# Reshaping a minibinder against a Haliscomenobacter TPM domain

The surface covered on this TPM domain-containing protein from Haliscomenobacter is an exposed β-strand flanked by helices, with aromatic, aliphatic and charged side chains alongside it. An 80-residue, mostly helical minibinder pairs a short strand with it.

Target sequence: MIKFLSSEEEKRVIDCIKEAEAATTGEIRVHLQGKVQKTAWEDALKVFDHLKMADTQDRNGVLIFIVPKDHQLVIIGDKGIHDRVMNHFWVGVRDEMLQHFRNKDFAGGLCAGVKLIGAKLHKHFPCGDADNGNELPDDISYDM

Starting binder: SKEREEAVKKAMAIVAKVLTEAYDKGKEPELMDKDELLKMAEEKARELGIEVTEELRELMKEIISRPMIKMPKDFEKLNQ

Predicted complex (target, then binder):
Amino acid sequence: MIKFLSSEEEKRVIDCIKEAEAATTGEIRVHLQGKVQKTAWEDALKVFDHLKMADTQDRNGVLIFIVPKDHQLVIIGDKGIHDRVMNHFWVGVRDEMLQHFRNKDFAGGLCAGVKLIGAKLHKHFPCGDADNGNELPDDISYDM
Amino acid sequence: SKEREEAVKKAMAIVAKVLTEAYDKGKEPELMDKDELLKMAEEKARELGIEVTEELRELMKEIISRPMIKMPKDFEKLNQ
């Protein structure tokens, strides 16, 4: 199992995800992988499928897939959220995260990305009650 | 079904090859036309000897409809 984040950093990221999900029906997952197996694209697509990220009612799941050792980041959003944001939104999320990563602030980068995505999920897919994270499994996953 | 799972795996592999090639040419696949990406995926399937059934086409279209943003190449070379 890869330990990219300290226990405190992991808790910080989990808390960020829970806060972002509290106000939306959308789901955000972070996946940390030890190394690229085929390509970062194919590996991320396989994780998206394995985590059942397309199984939300509003097609509003978002995966942040990161391979720290191989310096890879892939962000996959489902069709529901993608249809409601500008194409440059996703590039902007990546670029904000990369500013943190360049400064070795990996938890900060993940949290920045989660917050940006969460704000759009809240805007377009609000929930009245915080019945928020039950559609999909764990907030953070590691090598599957 | 097992047949559906196999088709999904094929679709993911084909689309991933197309995205990799576009990225290697200096493109941002997220900013590319989705219909063009689907056409490229259908051509890639044929190059690989894979029949482009309606099911495969719909699965590839579904995958392409998801925004996928990858780390820029200059970051890949610098972060060591």
């Amino acid at each position: 199992m890869i330990k990219f984040l300290s226990s405190e950093e992991e808790k910080r990221v989990i808390d960020c995800i829970k806060e972002a999900e509290a106000a939306t029906t959308g789901e955000i997952r972070v996946h940390l992988q030890g190394k690229v197996q085929k390509t970062a694209w194919e590996d991320a697509l396989k994780v998206f499928d394995h985590l059942k990220m397309a199984d939300t009612q509003d097609r509003n799941g978002v995966l942040i897939f990161i391979v720290p050792k191989d310096h890879q980041l892939v962000i996959i959003g489902d069709k529901g959220i993608h249809d409601r944001v500008m194409n440059h939104f996703w590039v902007g999320v990546r670029d904000e995260m990369l500013q943190h990563f360049r400064n070795k602030d990996f938890a900060g980068g993940l949290c920045a990305g989660v917050k940006l995505i969460g704000a759009k999920l809240h805007k377009h897919f609000p929930c009245g009650d915080a019945d928020n994270g039950n559609e999909l499994p764990d907030d953070i996953s590691y090598d599957m | 079904s097992k047949e559906r799972e196999e088709a999904v795996k094929k679709a993911m592999a084909i689309v991933a090859k197309v995205l990799t090639e576009a990225y290697d040419k200096g493109k941002e696949p997220e900013l590319m036309d989705k219909d063009e990406l689907l056409k490229m995926a259908e051509e890639k399937a044929r190059e690989l000897g894979i029949e482009v059934t309606e099911e495969l086409r719909e699965l590839m279209k579904e995958i392409i409809s998801r925004p996928m943003i990858k780390m820029p190449k200059d970051f890949e070379k610098l972060n060591q």

All structures and binding outcomes here are computed predictions, not measurements.

Binder residues 67, 69 and 71 make backbone hydrogen bonds to target G77, I75 and L73, while the binder's first helix lies over target W41 and L45. Each mutant carries one or more swaps in the binder and is compared with the working design, the best so far.

## 1. K70D

K70, on the binder's strand, rests against target W41 and hydrogen-bonds to target Q72 and, through its backbone, R94. This mutant is flagged as probably far looser than the working design. No reliable bound arrangement emerges, so contacts cannot explain the loss; a short, negative side chain may be unwelcome here.

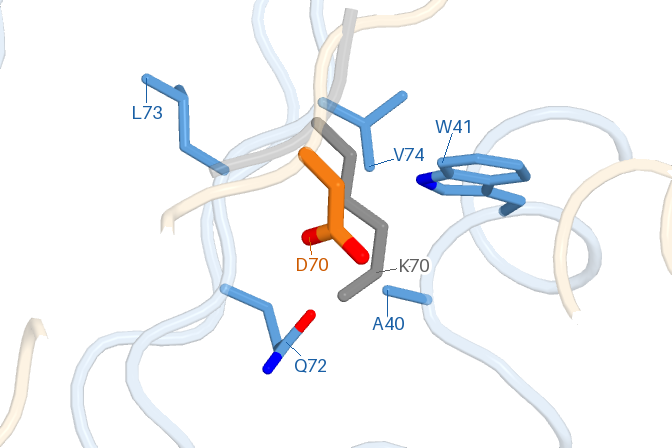
K70D near target W41, Q72 and V74, with the old side chain gray, the new one orange and target residues blue. Here and below, any dashes link polar atoms that lie close in one sampled model; a bond that most other predictions lack is treated as absent in the text.

## 2. L19F

L19, in the binder's first helix, leans on target W41. With phenylalanine there, predicted binding stays about put. The ring meets the same tryptophan, suggesting room for extra bulk but little reward for it. Leucine stays.

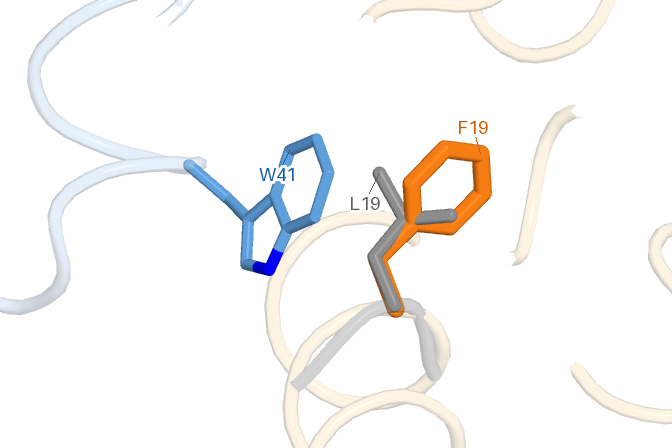
L19F beside target W41.

## 3. R66M

Binder loop residue R66 lies against target F48 and I76 and forms a salt bridge with D78, close to the like-charged R59. As long as R66M is included, the binder is expected to fall far short of the working design. It can no longer be placed with confidence. Methionine cannot form the salt bridge, which probably outweighs any relief from repulsion.

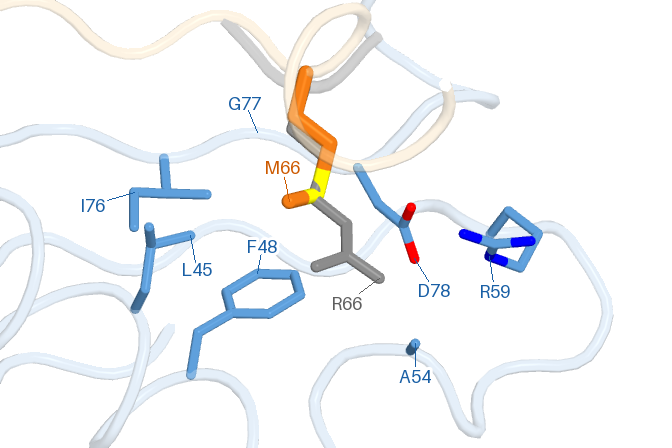
R66M among target F48, R59, I76 and D78.

## 4. M68F

M68, on the binder's strand, nestles among target W41, L45 and I76. The modelled outcome of M68F is a greatly destabilized complex. No dependable structure results, but a rigid ring plausibly fails to fit where flexible methionine does.

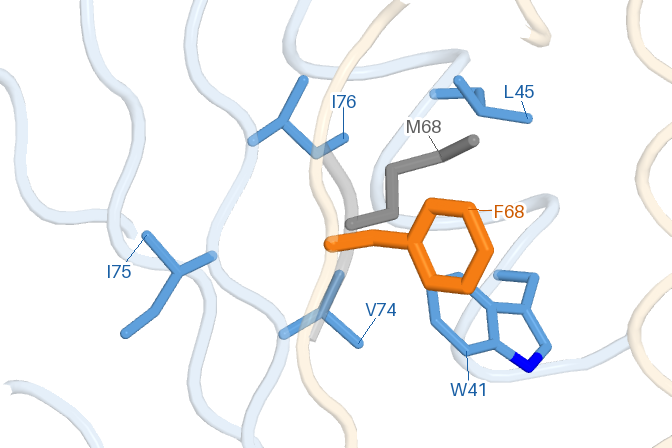
M68F among target W41, L45 and I76.

## 5. K70G

This swap removes the binder side chain that touches target W41 and Q72. The mutant is predicted to be nearly indistinguishable from the working design and is set aside. Both contacts vanish, but the backbone bond to target R94 survives and binder I69 gains target I75. The lysine seems dispensable, so K70D probably suffers from what aspartate introduces.

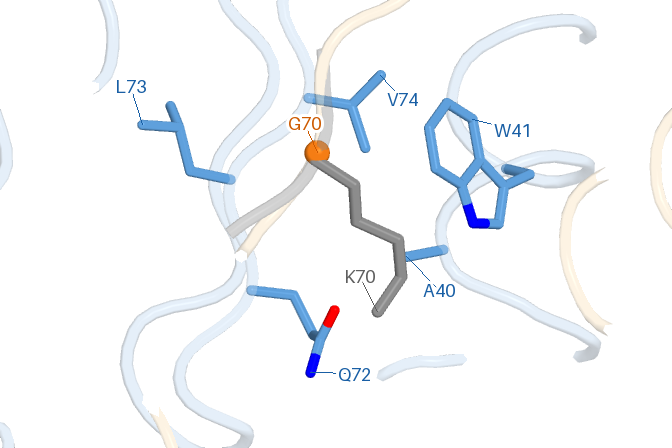
K70G near target W41, Q72 and V74.

## 6. N79F

N79, in the binder's last helix, makes a backbone hydrogen bond to target H71. With N79F, predicted binding goes up, and this becomes the working design. F79 settles against target H71 and F106, while binder M71 trades target H71 and Q72 for F101. Added aromatic packing is the likely benefit.

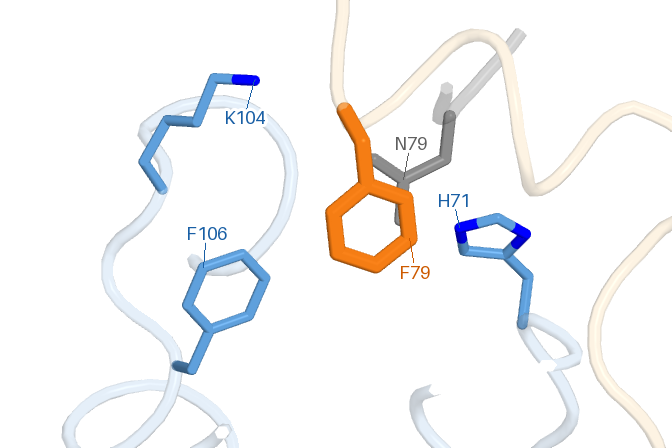
N79F near target H71, K104 and F106.

## 7. L19V

Binder L19, which touches target W41, is shortened to valine. With this swap included, the binder is expected to underperform the working design badly. V19 still meets W41, but binder P29, K70 and M71 lose target W41, V74 and F101, respectively. Since phenylalanine is tolerated, valine's shorter reach or weaker preference for helices may unsettle the fit.

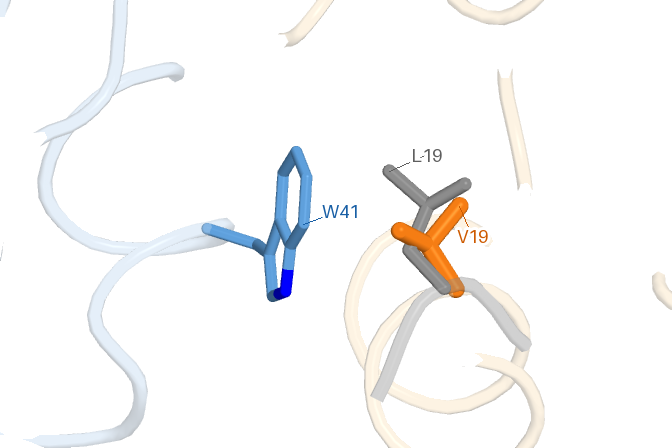
L19V beside target W41.

## 8. M71I/E76V/Q80Y

Binder M71 pairs with the backbone of target L73 and contacts L73, R94, L98 and F101; binder E76 touches target H71, and binder Q80 grazes target K104. Together, the swaps strongly destabilize the modelled complex.

I71 touches only target Q72 and L73, without the backbone bond. V76 adds a backbone bond to target H71, and Y80 makes only glancing contact. Elsewhere, binder Y23 and P29 leave target W41, and binder E28 loses its salt bridge to target R94. Frayed strand pairing could be responsible, though no swap is isolated.

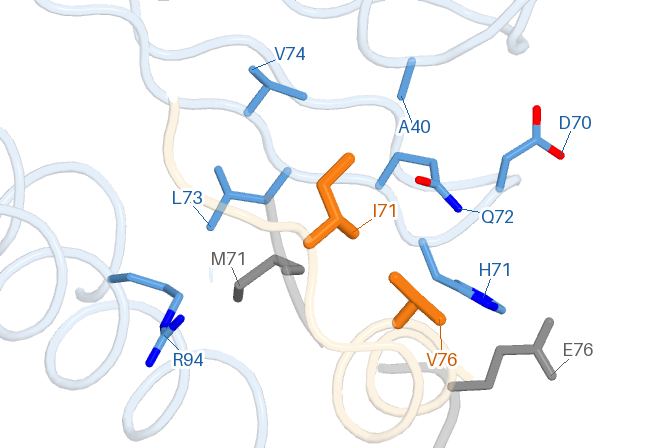
M71I/E76V near target H71, Q72, L73 and R94.

## 9. K70P

Binder K70 now touches target W41 and V74, alongside its bonds to Q72 and R94. K70P is flagged as probably tighter in the prediction, and joins the working design. Proline keeps W41 and the backbone bond to R94, although binder Y23, E28 and M71 each lose a contact. Contacts therefore do not explain the gain; proline may hold the backbone near its bound shape.

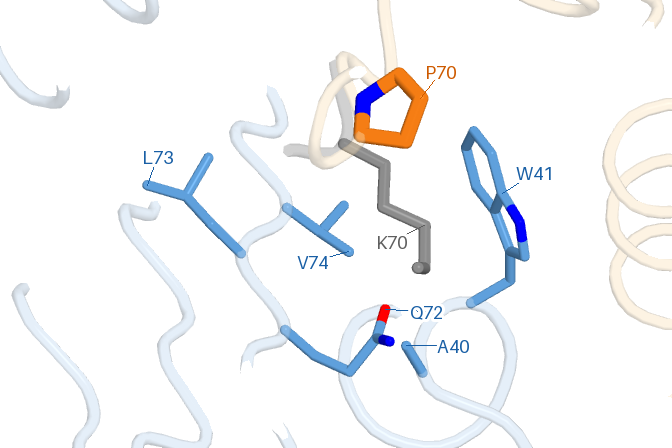
K70P near target W41, Q72 and V74.

## 10. E30S

E30, in a binder loop, only brushes target N87 and R94. With serine, predicted binding goes down sharply. S30 skims target N87 and V91, and nearby binder residues actually gain contacts, leaving the drop unexplained. Lost long-range attraction to target R94 is one possibility.

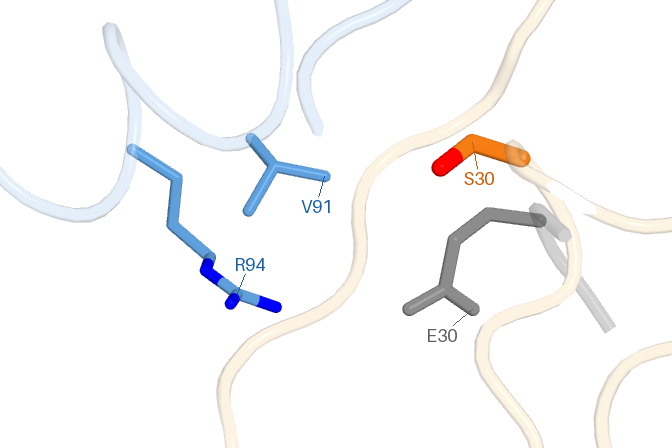
E30S near target V91 and R94.

## 11. M12K

M12, in the binder's first helix, lies across target L45, K46 and D49. Carrying M12K, the binder is expected to trail the working design by a wide margin. Lysine gains a salt bridge to D49 but loses contact with K46. The ion pair probably cannot repay the cost of partly burying a charge near another lysine.

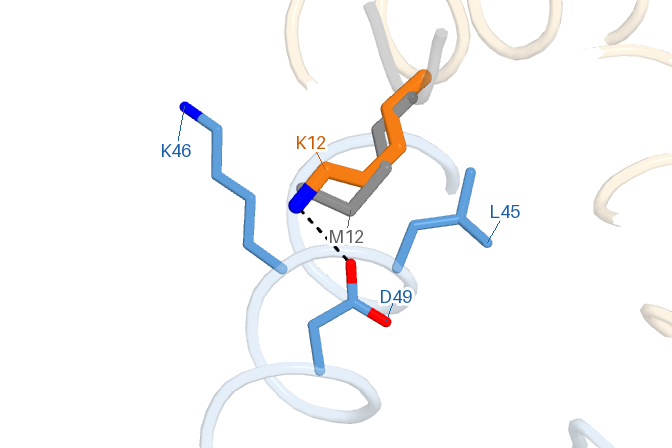
M12K against target L45, K46 and D49.

## 12. T20V/P67V/M68I

Binder T20 touches and hydrogen-bonds to target T39. Binder P67 pairs with target G77 and contacts H82 and W90, while binder M68 sits among target W41, L45 and I76. The computed outcome is a more stable complex, and all three swaps enter the working design.

V20 gives up the hydrogen bond but touches both T39 and W41; V67 and I68 keep their predecessors' partners. Binder Y23, L31 and S65 gain target W41, N87 and K79, respectively, while binder I69 loses target V91. β-branched residues favor strands, and fuller cover of W41 may help, but the credit cannot be divided.

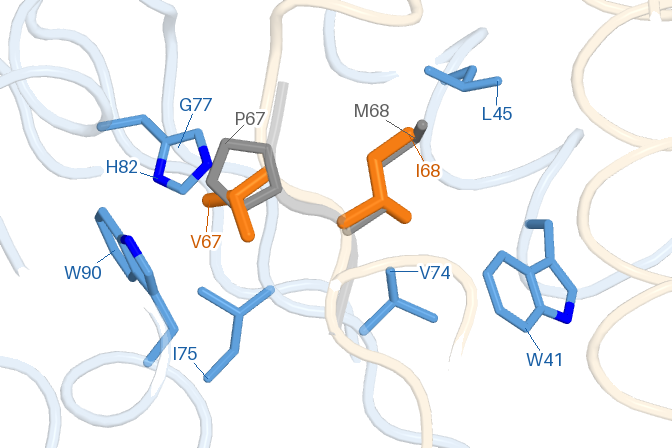
P67V/M68I among target W41, L45, G77, H82 and W90.

## 13. I68N

Binder I68 fills the hydrophobic patch formed by target W41, L45 and I76. The prediction flags I68N as probably much looser than the working design. Asparagine scarcely reaches those residues, though the binder's last helix gains contacts. A polar amide likely costs too much to bury here.

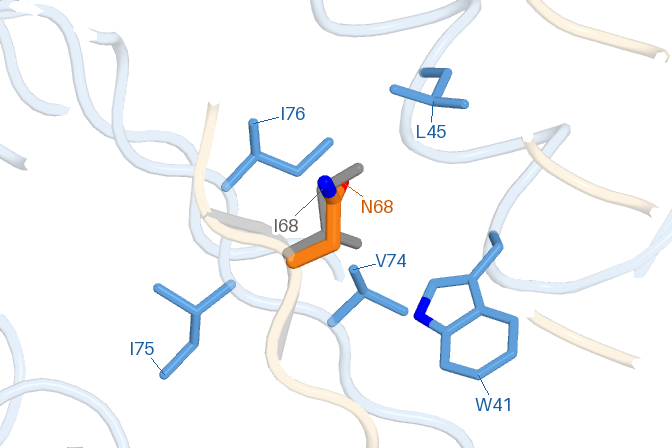
I68N among target W41, L45 and I76.

## 14. M12P/A16P/V67L

Binder M12 covers target L45, K46 and D49; binder A16 meets target W41 and E42; binder V67 contacts target G77, H82 and W90. With these swaps, predicted binding falls steeply. No trustworthy complex is found. Two prolines probably disrupt the first helix, and leucine's own effect remains unknown.

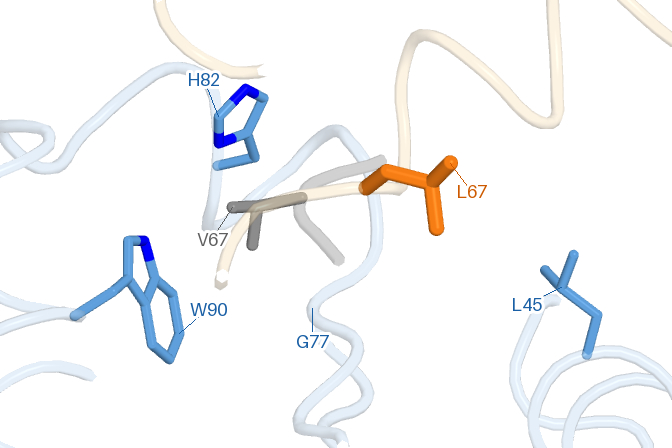
V67L near target G77, H82 and W90.

## 15. S65L

S65, in the binder's third helix, rests on target K79. With S65L included, the binder is expected to track the working design closely. Leucine touches the same lysine and apparently finds little more to bury, so serine stays.

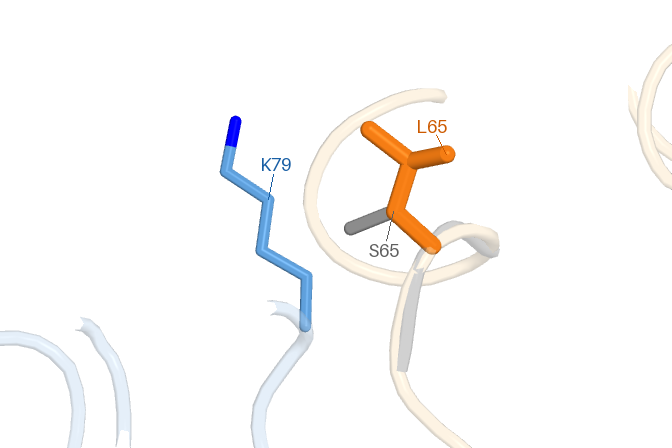
S65L beside target K79.

## 16. V20I/K34N/V67Y

Binder V20 contacts target T39 and W41, binder K34 grazes target H82, and binder V67 meets target G77, H82 and W90. The modelled outcome is a much less stable complex. I20 keeps its partners, N34 has no steady contact, and Y67 retains its backbone bond to G77 but packs only against H82 and W90. Binder P29 also leaves target W41. Tyrosine may be too bulky, although any of the swaps could contribute.

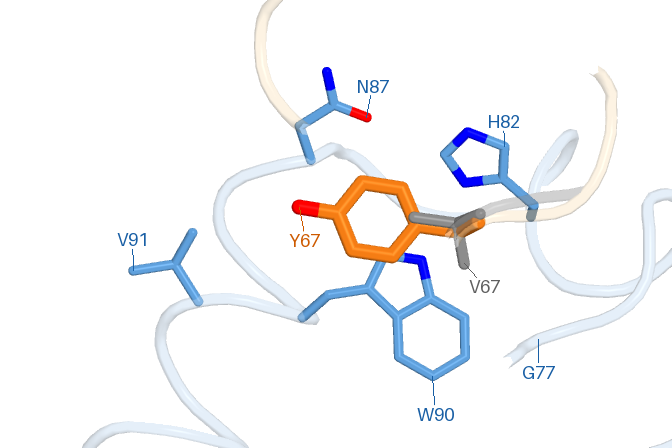
V67Y near target G77, H82, N87 and W90.

## 17. F79S

By now, binder F79 only skims target F101. F79S is flagged as probably indistinguishable from the working design, which keeps phenylalanine. Serine makes no lasting contact, and binder F75 replaces L78 against target R102. The ring's earlier benefit seems to have depended on packing that has since shifted.

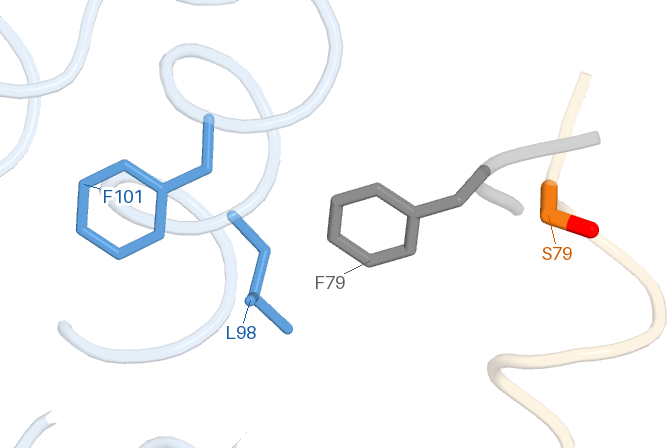
F79S near target L98 and F101.

## 18. Y23D/R66M/P70D

Binder Y23 and P70 both touch target W41, while binder R66 bridges to target D78. With all three swapped, predicted binding goes far down. Both aspartates still meet W41, and M66 keeps target F48 and I76 but lacks the salt bridge. That loss and acidic groups against a tryptophan are plausible causes, consistent with R66M and K70D alone.

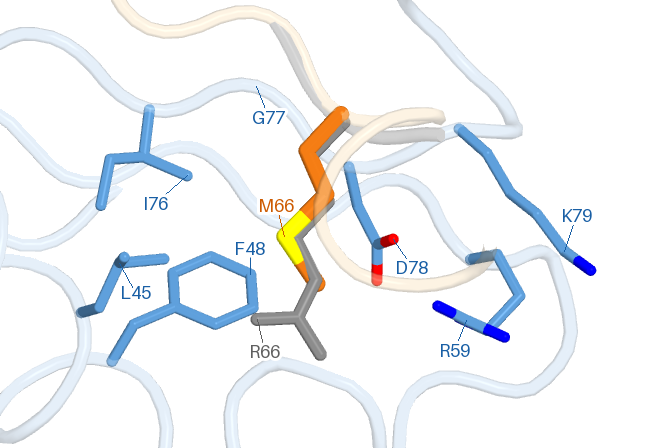
R66M among target F48, R59, I76 and D78.

## The resulting design

The best design is mutant 12, which carries T20V/P67V/M68I/K70P/N79F relative to the start. It is predicted to bind far better than the starting binder, with a confidently modelled interface.

Final sequence: SKEREEAVKKAMAIVAKVLVEAYDKGKEPELMDKDELLKMAEEKARELGIEVTEELRELMKEIISRVIIPMPKDFEKLFQ

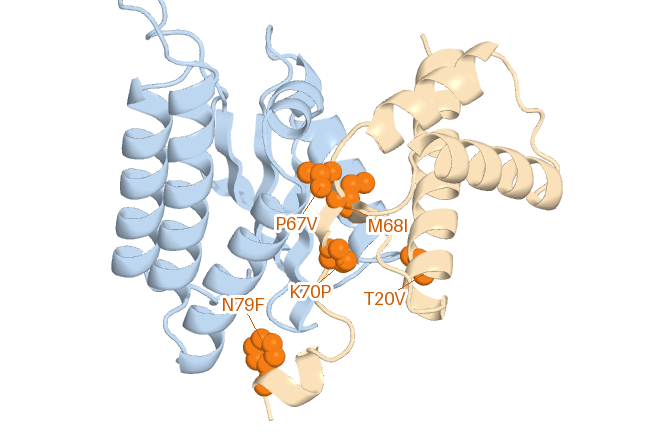
The final complex, with the target pale blue, the binder pale orange and side chains that differ from the start as orange spheres.

## What this target wants

The predictions favor a binder whose residues 67 to 71 pair with the target's exposed strand. Valine at 67 and isoleucine at 68 work in combination with valine at 20. Position 68 appears to need an aliphatic side chain, as both phenylalanine and asparagine fare poorly. Proline is the best residue tried at 70, while binder I69 and M71 cover target W90 and L98.

Around target W41 and L45, the models favor a nonpolar helix face, with methionine at binder position 12 and leucine or phenylalanine at 19. They also favor keeping binder R66, opposite target D78, and binder E30, whose role is unclear. Positions 65 and, in the final setting, 79 are more forgiving.

The predictions argue against aspartate at binder position 70, lysine at 12 and valine at 19. Less certainly, because those swaps come in groups, they also discourage prolines in the first helix, tyrosine at 67 and isoleucine at 71.